The target is an actinomycete protein with the alpha/beta hydrolase fold, in which helices flank a central beta sheet. Its binding site combines an accessible strand with neighbouring helices and loops, and is largely nonpolar with a few charged side chains.

Target sequence: MAPRASGTDTQSMLLEEFLPLLAGEGLDTGRTAVFGLSMGGFGALLLASQHRVPSLRAVAAMSPAVWSLYDAGRDDNFDSAEDFAANDIFALRPELELLPKRIDCGTSDNLLYSVKDYVSDLPGGHQGGFKDGGHDSGYWRSILPDVLTFIGRNLA

The starting design is a minibinder of 68 residues: MSKYFLDLDDPADREFLRDFLRIAREKGLAIPGLDDEDFDGDDDEIIKALRRRGLFPIMMRLEEARRR

Backbone model:
Amino acid sequence: MAPRASGTDTQSMLLEEFLPLLAGEGLDTGRTAVFGLSMGGFGALLLASQHRVPSLRAVAAMSPAVWSLYDAGRDDNFDSAEDFAANDIFALRPELELLPKRIDCGTSDNLLYSVKDYVSDLPGGHQGGFKDGGHDSGYWRSILPDVLTFIGRNLA
Amino acid sequence: MSKYFLDLDDPADREFLRDFLRIAREKGLAIPGLDDEDFDGDDDEIIKALRRRGLFPIMMRLEEARRR
């Protein structure tokens, strides 16, 4: 069944087109980090939790779109509960235990409580936090120096 | 509805991308495959360079910049 023009269409494009591209296609240049925002933040966390990036030293996500894909988009491009479980980043949080991670989200963002749920049981600790801001480039610009500092420290 | 991608036709999103490139450079970070000279081009040429490398999506790899 084709996905509809909602968050599910964007998620299908991410899962099928961008994740394999970033997972290791001719890119092993040594120590690396993955960074993303919104759906890209979800993608960065998923890619890291699947252990698909060689030499990954850190992951950073700004306002990651971390909804329960099974409950929110049951008739999207997941064929079964098993397909959903392979991409359920909530269930995959233990896979990130040893990886330095930073997660930020604005307090006026519709994703706030989903991101809080995600980080509430994120083993190994994490950096980042929740400060005033929405789901927009203004907020992301405001935290970007701190996010890139975190990445740089973990690549050194 | 929340934003799920950067729209390079939106000036605010272009400013985010400019900030990202500038700050990453200041902190010694590079996007794999992006030539440092692309940072000195005009906005349209930088955007084209990112699109050619598949870095236009809202998700990227970062590494330490090469030494001079």

The binder's first helix lies against the target's W140, R141, L144 and L148, while a strand near its C-terminus pairs with the target's backbone from A33 to L37. Every structure here is a model, and every gain, loss or tie in binding comes from computation rather than experiment. Each trial makes substitutions in the parent, the best binder so far.

The first trial combines D19N and R61L, and is predicted to impair binding severely. In the parent, D19 forms a salt bridge with the target's R141, and R61 hydrogen-bonds to the backbone of the target's L22 and A23. Asparagine lacks the charge for the former, and leucine has no side-chain donor for the latter. The variant cannot be placed reliably, and either loss could be responsible.

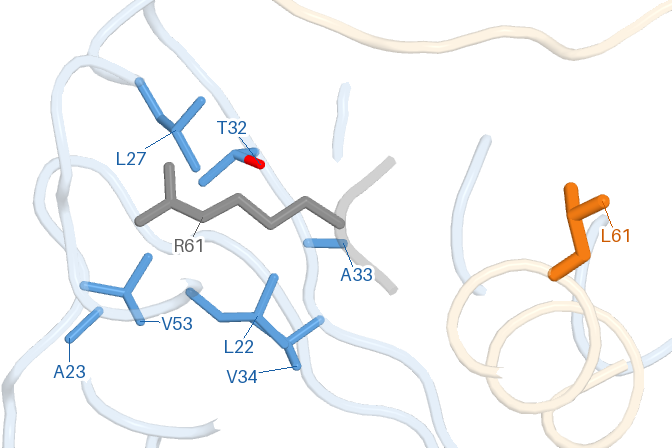
R61L laid onto the parent's pose near target L22, A23 and L27, with the old side chain gray, the new one orange and target residues blue. In every panel, a dashed line is a polar contact in that particular model; the description keeps to bonds found in a majority of the models.

D19A with I58S is predicted to be beneficial, and the pair is carried forward. Alanine gives up the salt bridge but still touches the target's R141, so that charge pair is dispensable here. Serine sheds isoleucine's contacts with the target's M39 and G40 while keeping the backbone hydrogen bond to L37. The binder's Y4, F5 and L6 gain contacts with target M39 or L37, perhaps because the smaller residue at 58 leaves them room.

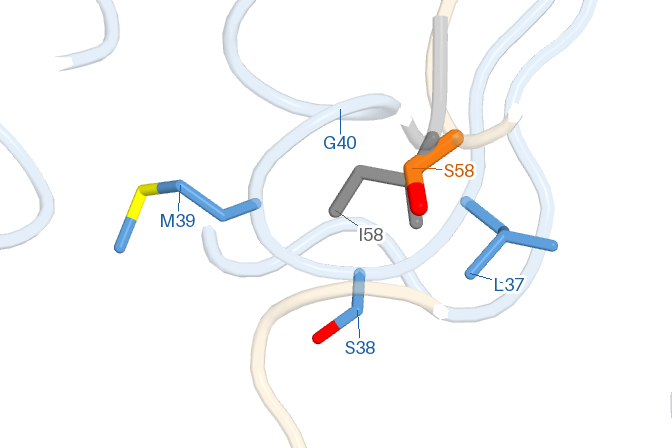
I58S beside target L37, S38, M39 and G40.

Predicted binding is much weaker with A24L and L29Y. Binder A24 only grazes the target's L148, and leucine finds no lasting contact. Tyrosine at 29 hydrogen-bonds to the backbone of target L148 and G152, but gives up leucine's contact with I151, and the binder's K27 loses packing against target P145 and T149. The new hydrogen bonds may not repay the disturbance.

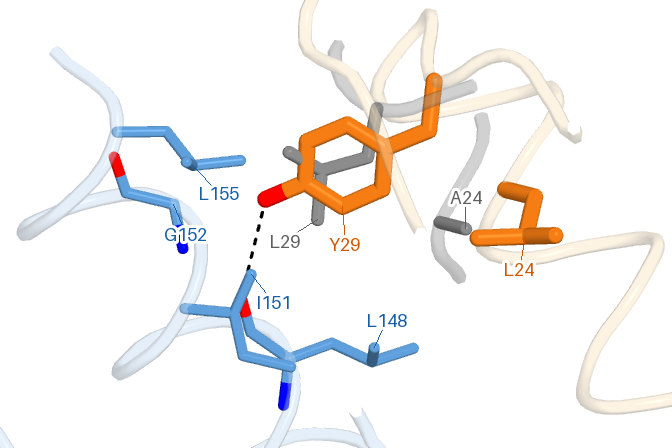
L29Y and A24L with target L148, I151, G152 and L155.

Together, F20A and L62W score far below the parent and yield no dependable model of the complex. Binder F20 normally rests against the target's F35, L144 and L148, and L62 against its I151. Alanine probably leaves a cavity, while tryptophan may crowd the strand; the trial cannot separate these effects.

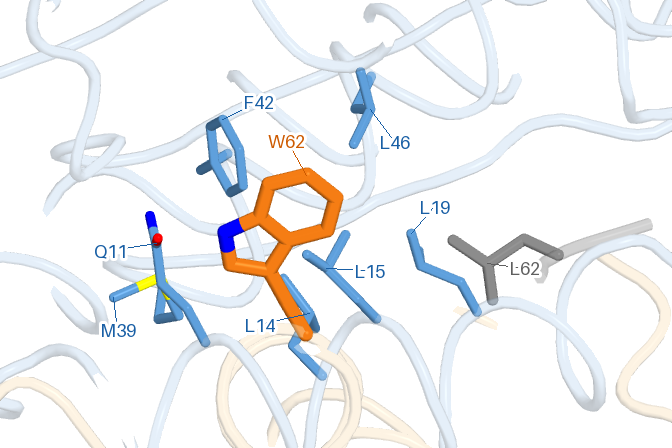
L62W laid onto the parent's pose, with target L14, L15, M39 and F42.

The pair Y4Q and F56Y is predicted to be neutral, so the parent stays. Glutamine at 4 loses tyrosine's contacts with target G7 and S38, yet still touches T10 and keeps the backbone hydrogen bond to M39. Tyrosine at 56 meets the target's F18 as phenylalanine did. Position 4 appears not to need an aromatic ring.

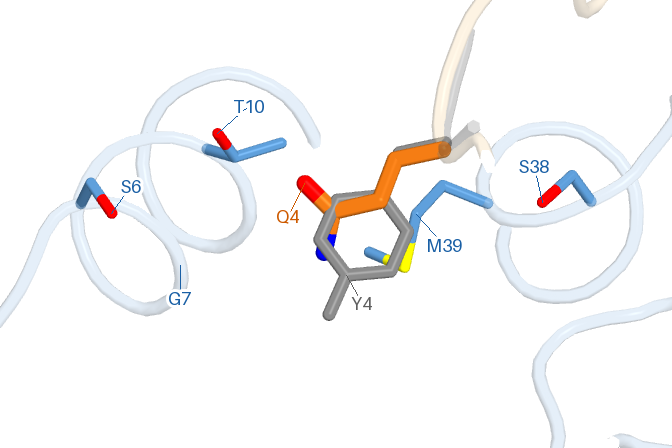
Y4Q among target G7, T10, S38 and M39.

A19R and A24S are predicted to be strongly deleterious, leaving the binder's placement unresolved. Arginine replaces an alanine that touches the target's R141, so crowding and repulsion between like charges are plausible. Serine also adds polarity where alanine skims the target's L148.

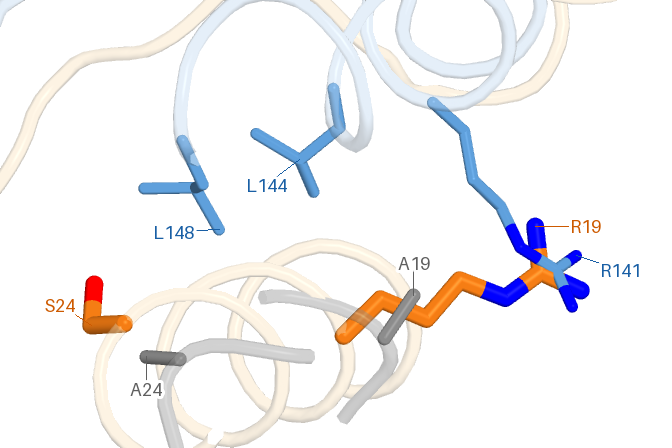
A19R and A24S laid onto the parent's pose near target R141, L144 and L148.

With Y4H and L29M, the design scores level with the parent and is not adopted. Histidine preserves the backbone hydrogen bonds to target S38 and M39. Methionine retains leucine's contacts with target L148 and I151 and extends to G152 and L155, although the binder's E64 loses touch with L155. A flexible nonpolar chain seems an acceptable match for this helical surface.

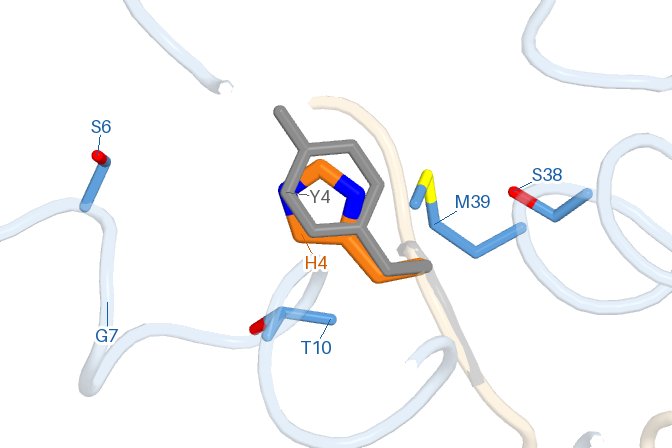
Y4H beside target T10, S38 and M39.

Introducing D13H and F16E is predicted to impair binding greatly, and no trustworthy arrangement emerges. Binder D13 had hydrogen-bonded to the target's S137, and F16 had nestled among its L37, M62, W140, R141 and L144. Burying a carboxylate in that mostly nonpolar pocket is the likelier cost, though the histidine may contribute.

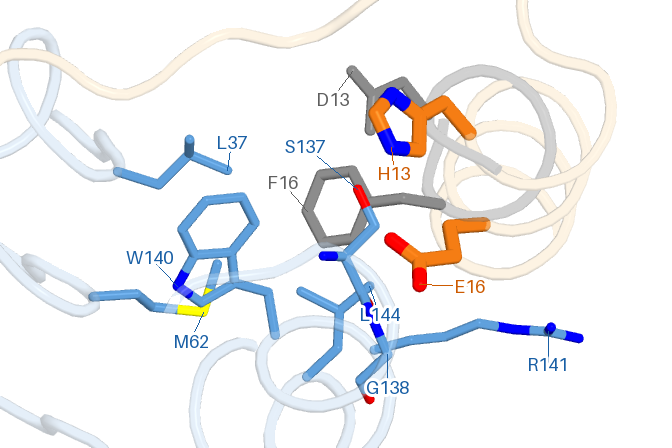
F16E and D13H laid onto the parent's pose, with target L37, M62, S137, W140 and L144.

M60P alone is predicted to be deleterious. Binder M60 pairs with the target's F35 through backbone hydrogen bonding. Proline has no amide hydrogen and fits poorly within a sheet, which probably explains why the binder adopts a different pose, with P60 merely brushing the target's E17.

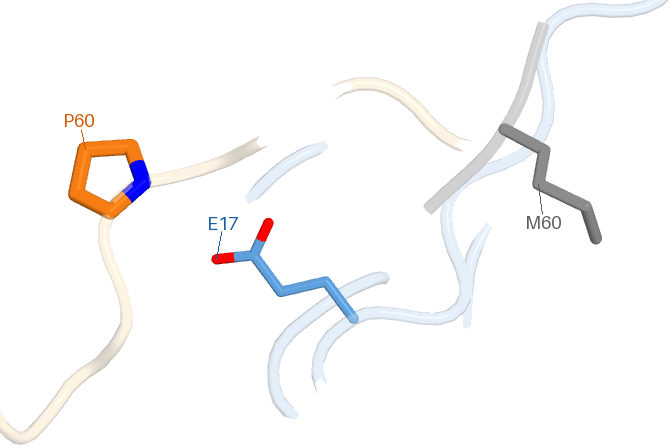
M60P near target E17, with the old binder laid onto the new pose.

The triple substitution L6Q, L62I and E64R scores below the parent. Glutamine abandons leucine's contacts with target L37 and W140, and the nearby binder residue K3 loses its hydrogen bonds to target S38 and H135. Isoleucine keeps the strand pairing and adds contact with target F35, while arginine forfeits the salt bridge to target R31. The loosened N-terminal loop is a plausible cause, but is not isolated.

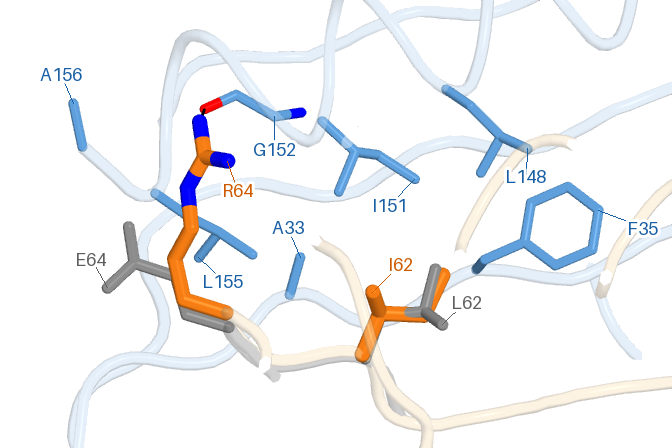
L62I and E64R with target A33, F35, I151 and L155.

Predicted binding is also weaker with L62Q by itself. Leucine lies against the target's I151 while its backbone bonds to T32 and A33. With glutamine the binder shifts, position 62 meets target L21 instead, and binder S58 loses its backbone bond to target L37. A nonpolar side chain at 62 apparently helps hold the strand in place.

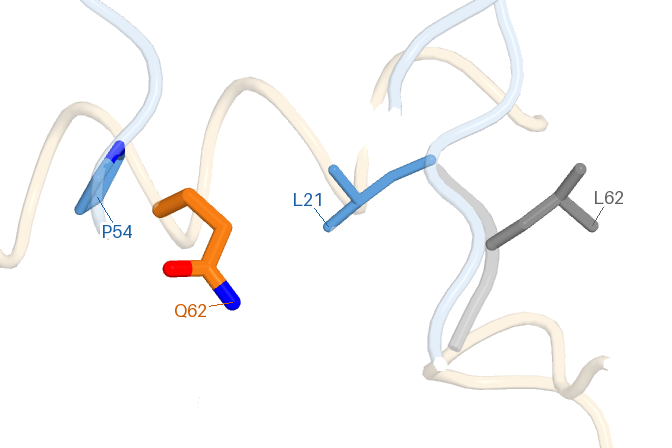
L62Q near target L21 and P54, with the old binder laid onto the new pose.

A variant carrying E15L, F20I and L62A scores far below the parent and has no credible docked structure. Binder E15 had only slight contact with the target's R141. The other substitutions shrink side chains that lie against target F35, L144, L148 and I151, suggesting that nonpolar character is insufficient without enough volume.

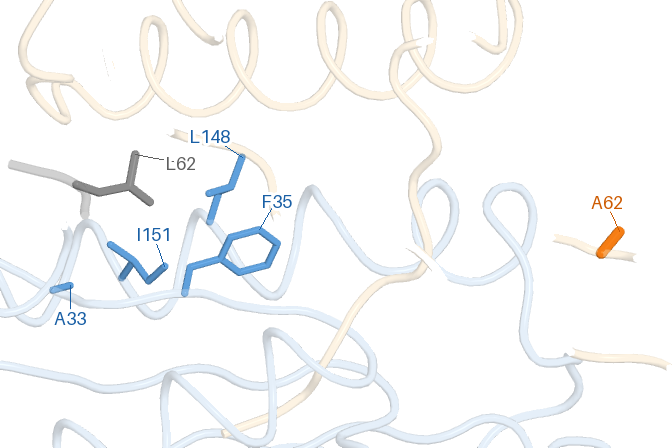
L62A laid onto the parent's pose beside target A33, F35, L148 and I151.

M60Y is predicted to leave binding about the same and is not kept. Unlike proline, tyrosine maintains the backbone pairing with the target's F35, and it also packs against that residue, while binder L6 loses contact with target W140. The backbone at 60 seems to matter more than the side chain.

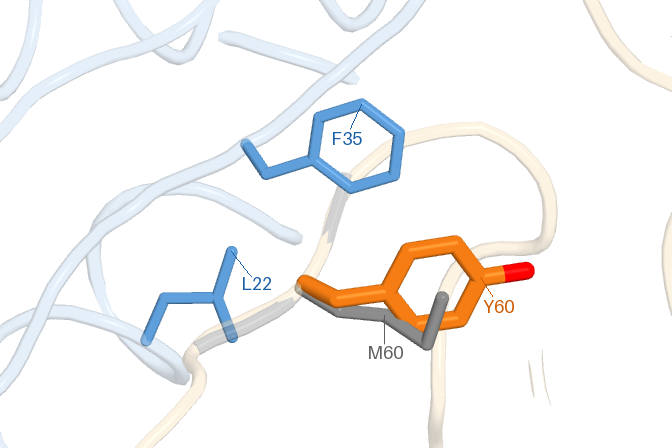
M60Y with target L22 and F35.

F5A combined with L29N is predicted to be highly deleterious. Alanine keeps none of phenylalanine's contacts with target T10, M13, L14 and M39, and asparagine only skirts the target's L148 and I151. The binder shifts, and its Y4 and L6 lose contacts too. Removing nonpolar packing from two separate regions probably loosens the whole fit.

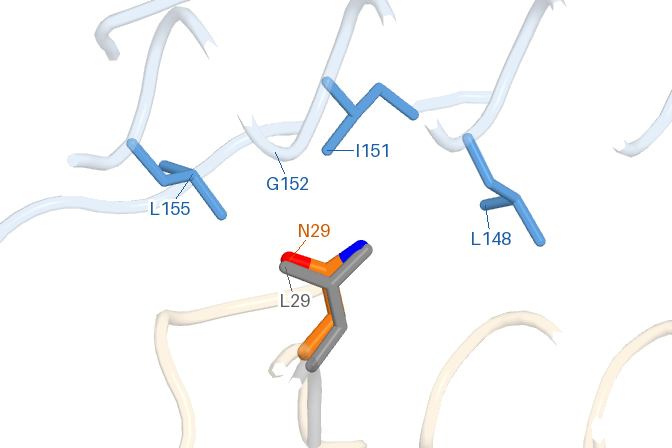
L29N near target L148, I151, G152 and L155.

The single substitution F56N is predicted to improve binding and joins the parent. Asparagine touches the target's F18 just as phenylalanine did, and binder R61 gains a hydrogen bond to the backbone of target L27. The contacts at 56 do not explain the gain, though they show that a ring is not required to meet F18.

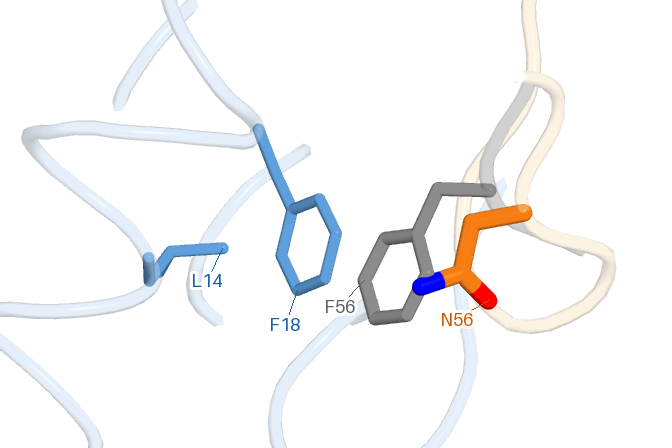
F56N beside target L14 and F18.

Predicted binding is far weaker with A19G, I23A and L62M. Glycine loses the contact with target R141 and may destabilize the binder's helix. Alanine at 23 retains only a faint contact with target L148, where isoleucine also covered L144 and P145. Methionine keeps the strand pairing and reaches target F35 and L148 as well as I151, so the helix substitutions are the likelier culprits.

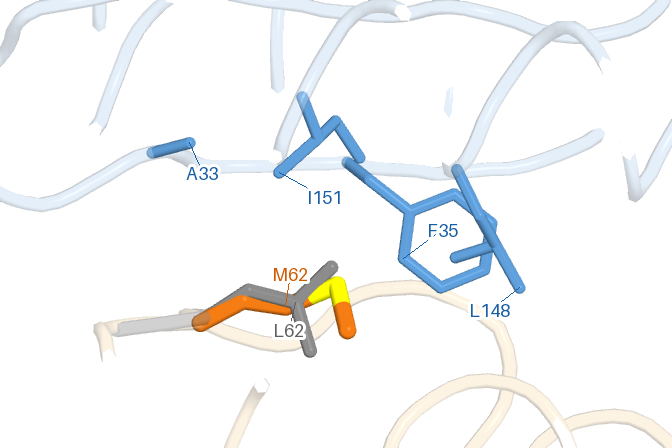
L62M among target A33, F35, L148 and I151.

The combination K48E, L50F and E64R scores above the parent and replaces it. Positions 48 and 50, in the binder's third helix, make no persistent target contact before or after. Arginine at 64 trades the salt bridge with target R31 for a hydrogen bond to the backbone of G152 and packing against G152 and L155. It may be capping that helix's end, but E64R also appeared in a lower-scoring variant, so the gain belongs to the three together.

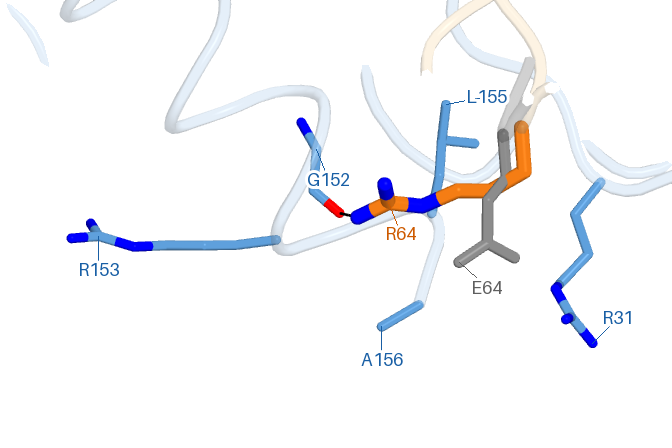
E64R with target R31, G152, R153 and L155.

K27N with S58V is predicted to impair binding sharply. Lysine lies along the target's L148 and T149 and hydrogen-bonds to T149, whereas the shorter asparagine scarcely reaches them. Valine keeps serine's interactions with target L37, but the binder's K3, Y4 and F5 each lose a contact. This fits the earlier suggestion that branched side chains at 58 crowd the N-terminal loop, although K27N could account for the decline.

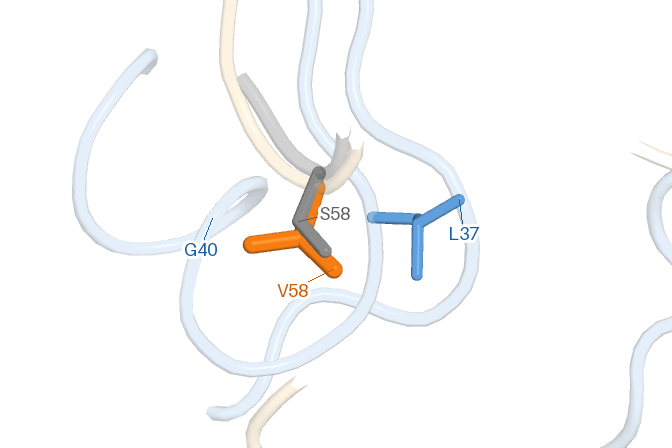
S58V beside target L37 and G40.

The best design overall carries D19A, K48E, L50F, F56N, I58S and E64R. Its interface is modelled with confidence, and its predicted binding is much stronger than that of the starting design.

Final sequence: MSKYFLDLDDPADREFLRAFLRIAREKGLAIPGLDDEDFDGDDDEIIEAFRRRGLNPSMMRLERARRR

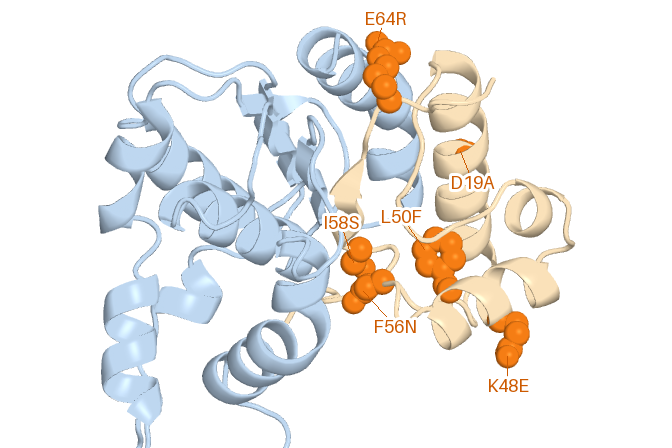
The whole final complex, with the target pale blue, the binder pale orange and side chains that differ from the start as orange spheres.

For this target, the predictions favor a binder that pairs a strand with the target's sheet and covers the adjacent nonpolar surface. Binder positions 58, 60 and 62 supply backbone hydrogen bonds to target L37, F35 and A33. Single substitutions argue against proline at 60 and glutamine at 62, where leucine suits target I151. The best design has a small serine at 58, asparagine at 56, and arginines at 61 and 64 that bond to the target's backbone.

Evidence for the remaining positions comes from combined substitutions and is less certain. In the binder's first helix, it favors phenylalanines at 16 and 20 and isoleucine at 23, against the target surface running from W140 to L148. Alanine suits 19 and 24, a long lysine at 27 reaches target T149, and leucine or methionine suits 29. In the N-terminal loop, position 4 tolerates polar replacements, while F5 and L6 provide nonpolar packing against target M39 and L37. The changes to avoid are shrinking these nonpolar anchors, making them polar or charged, and placing a positive charge opposite the target's R141.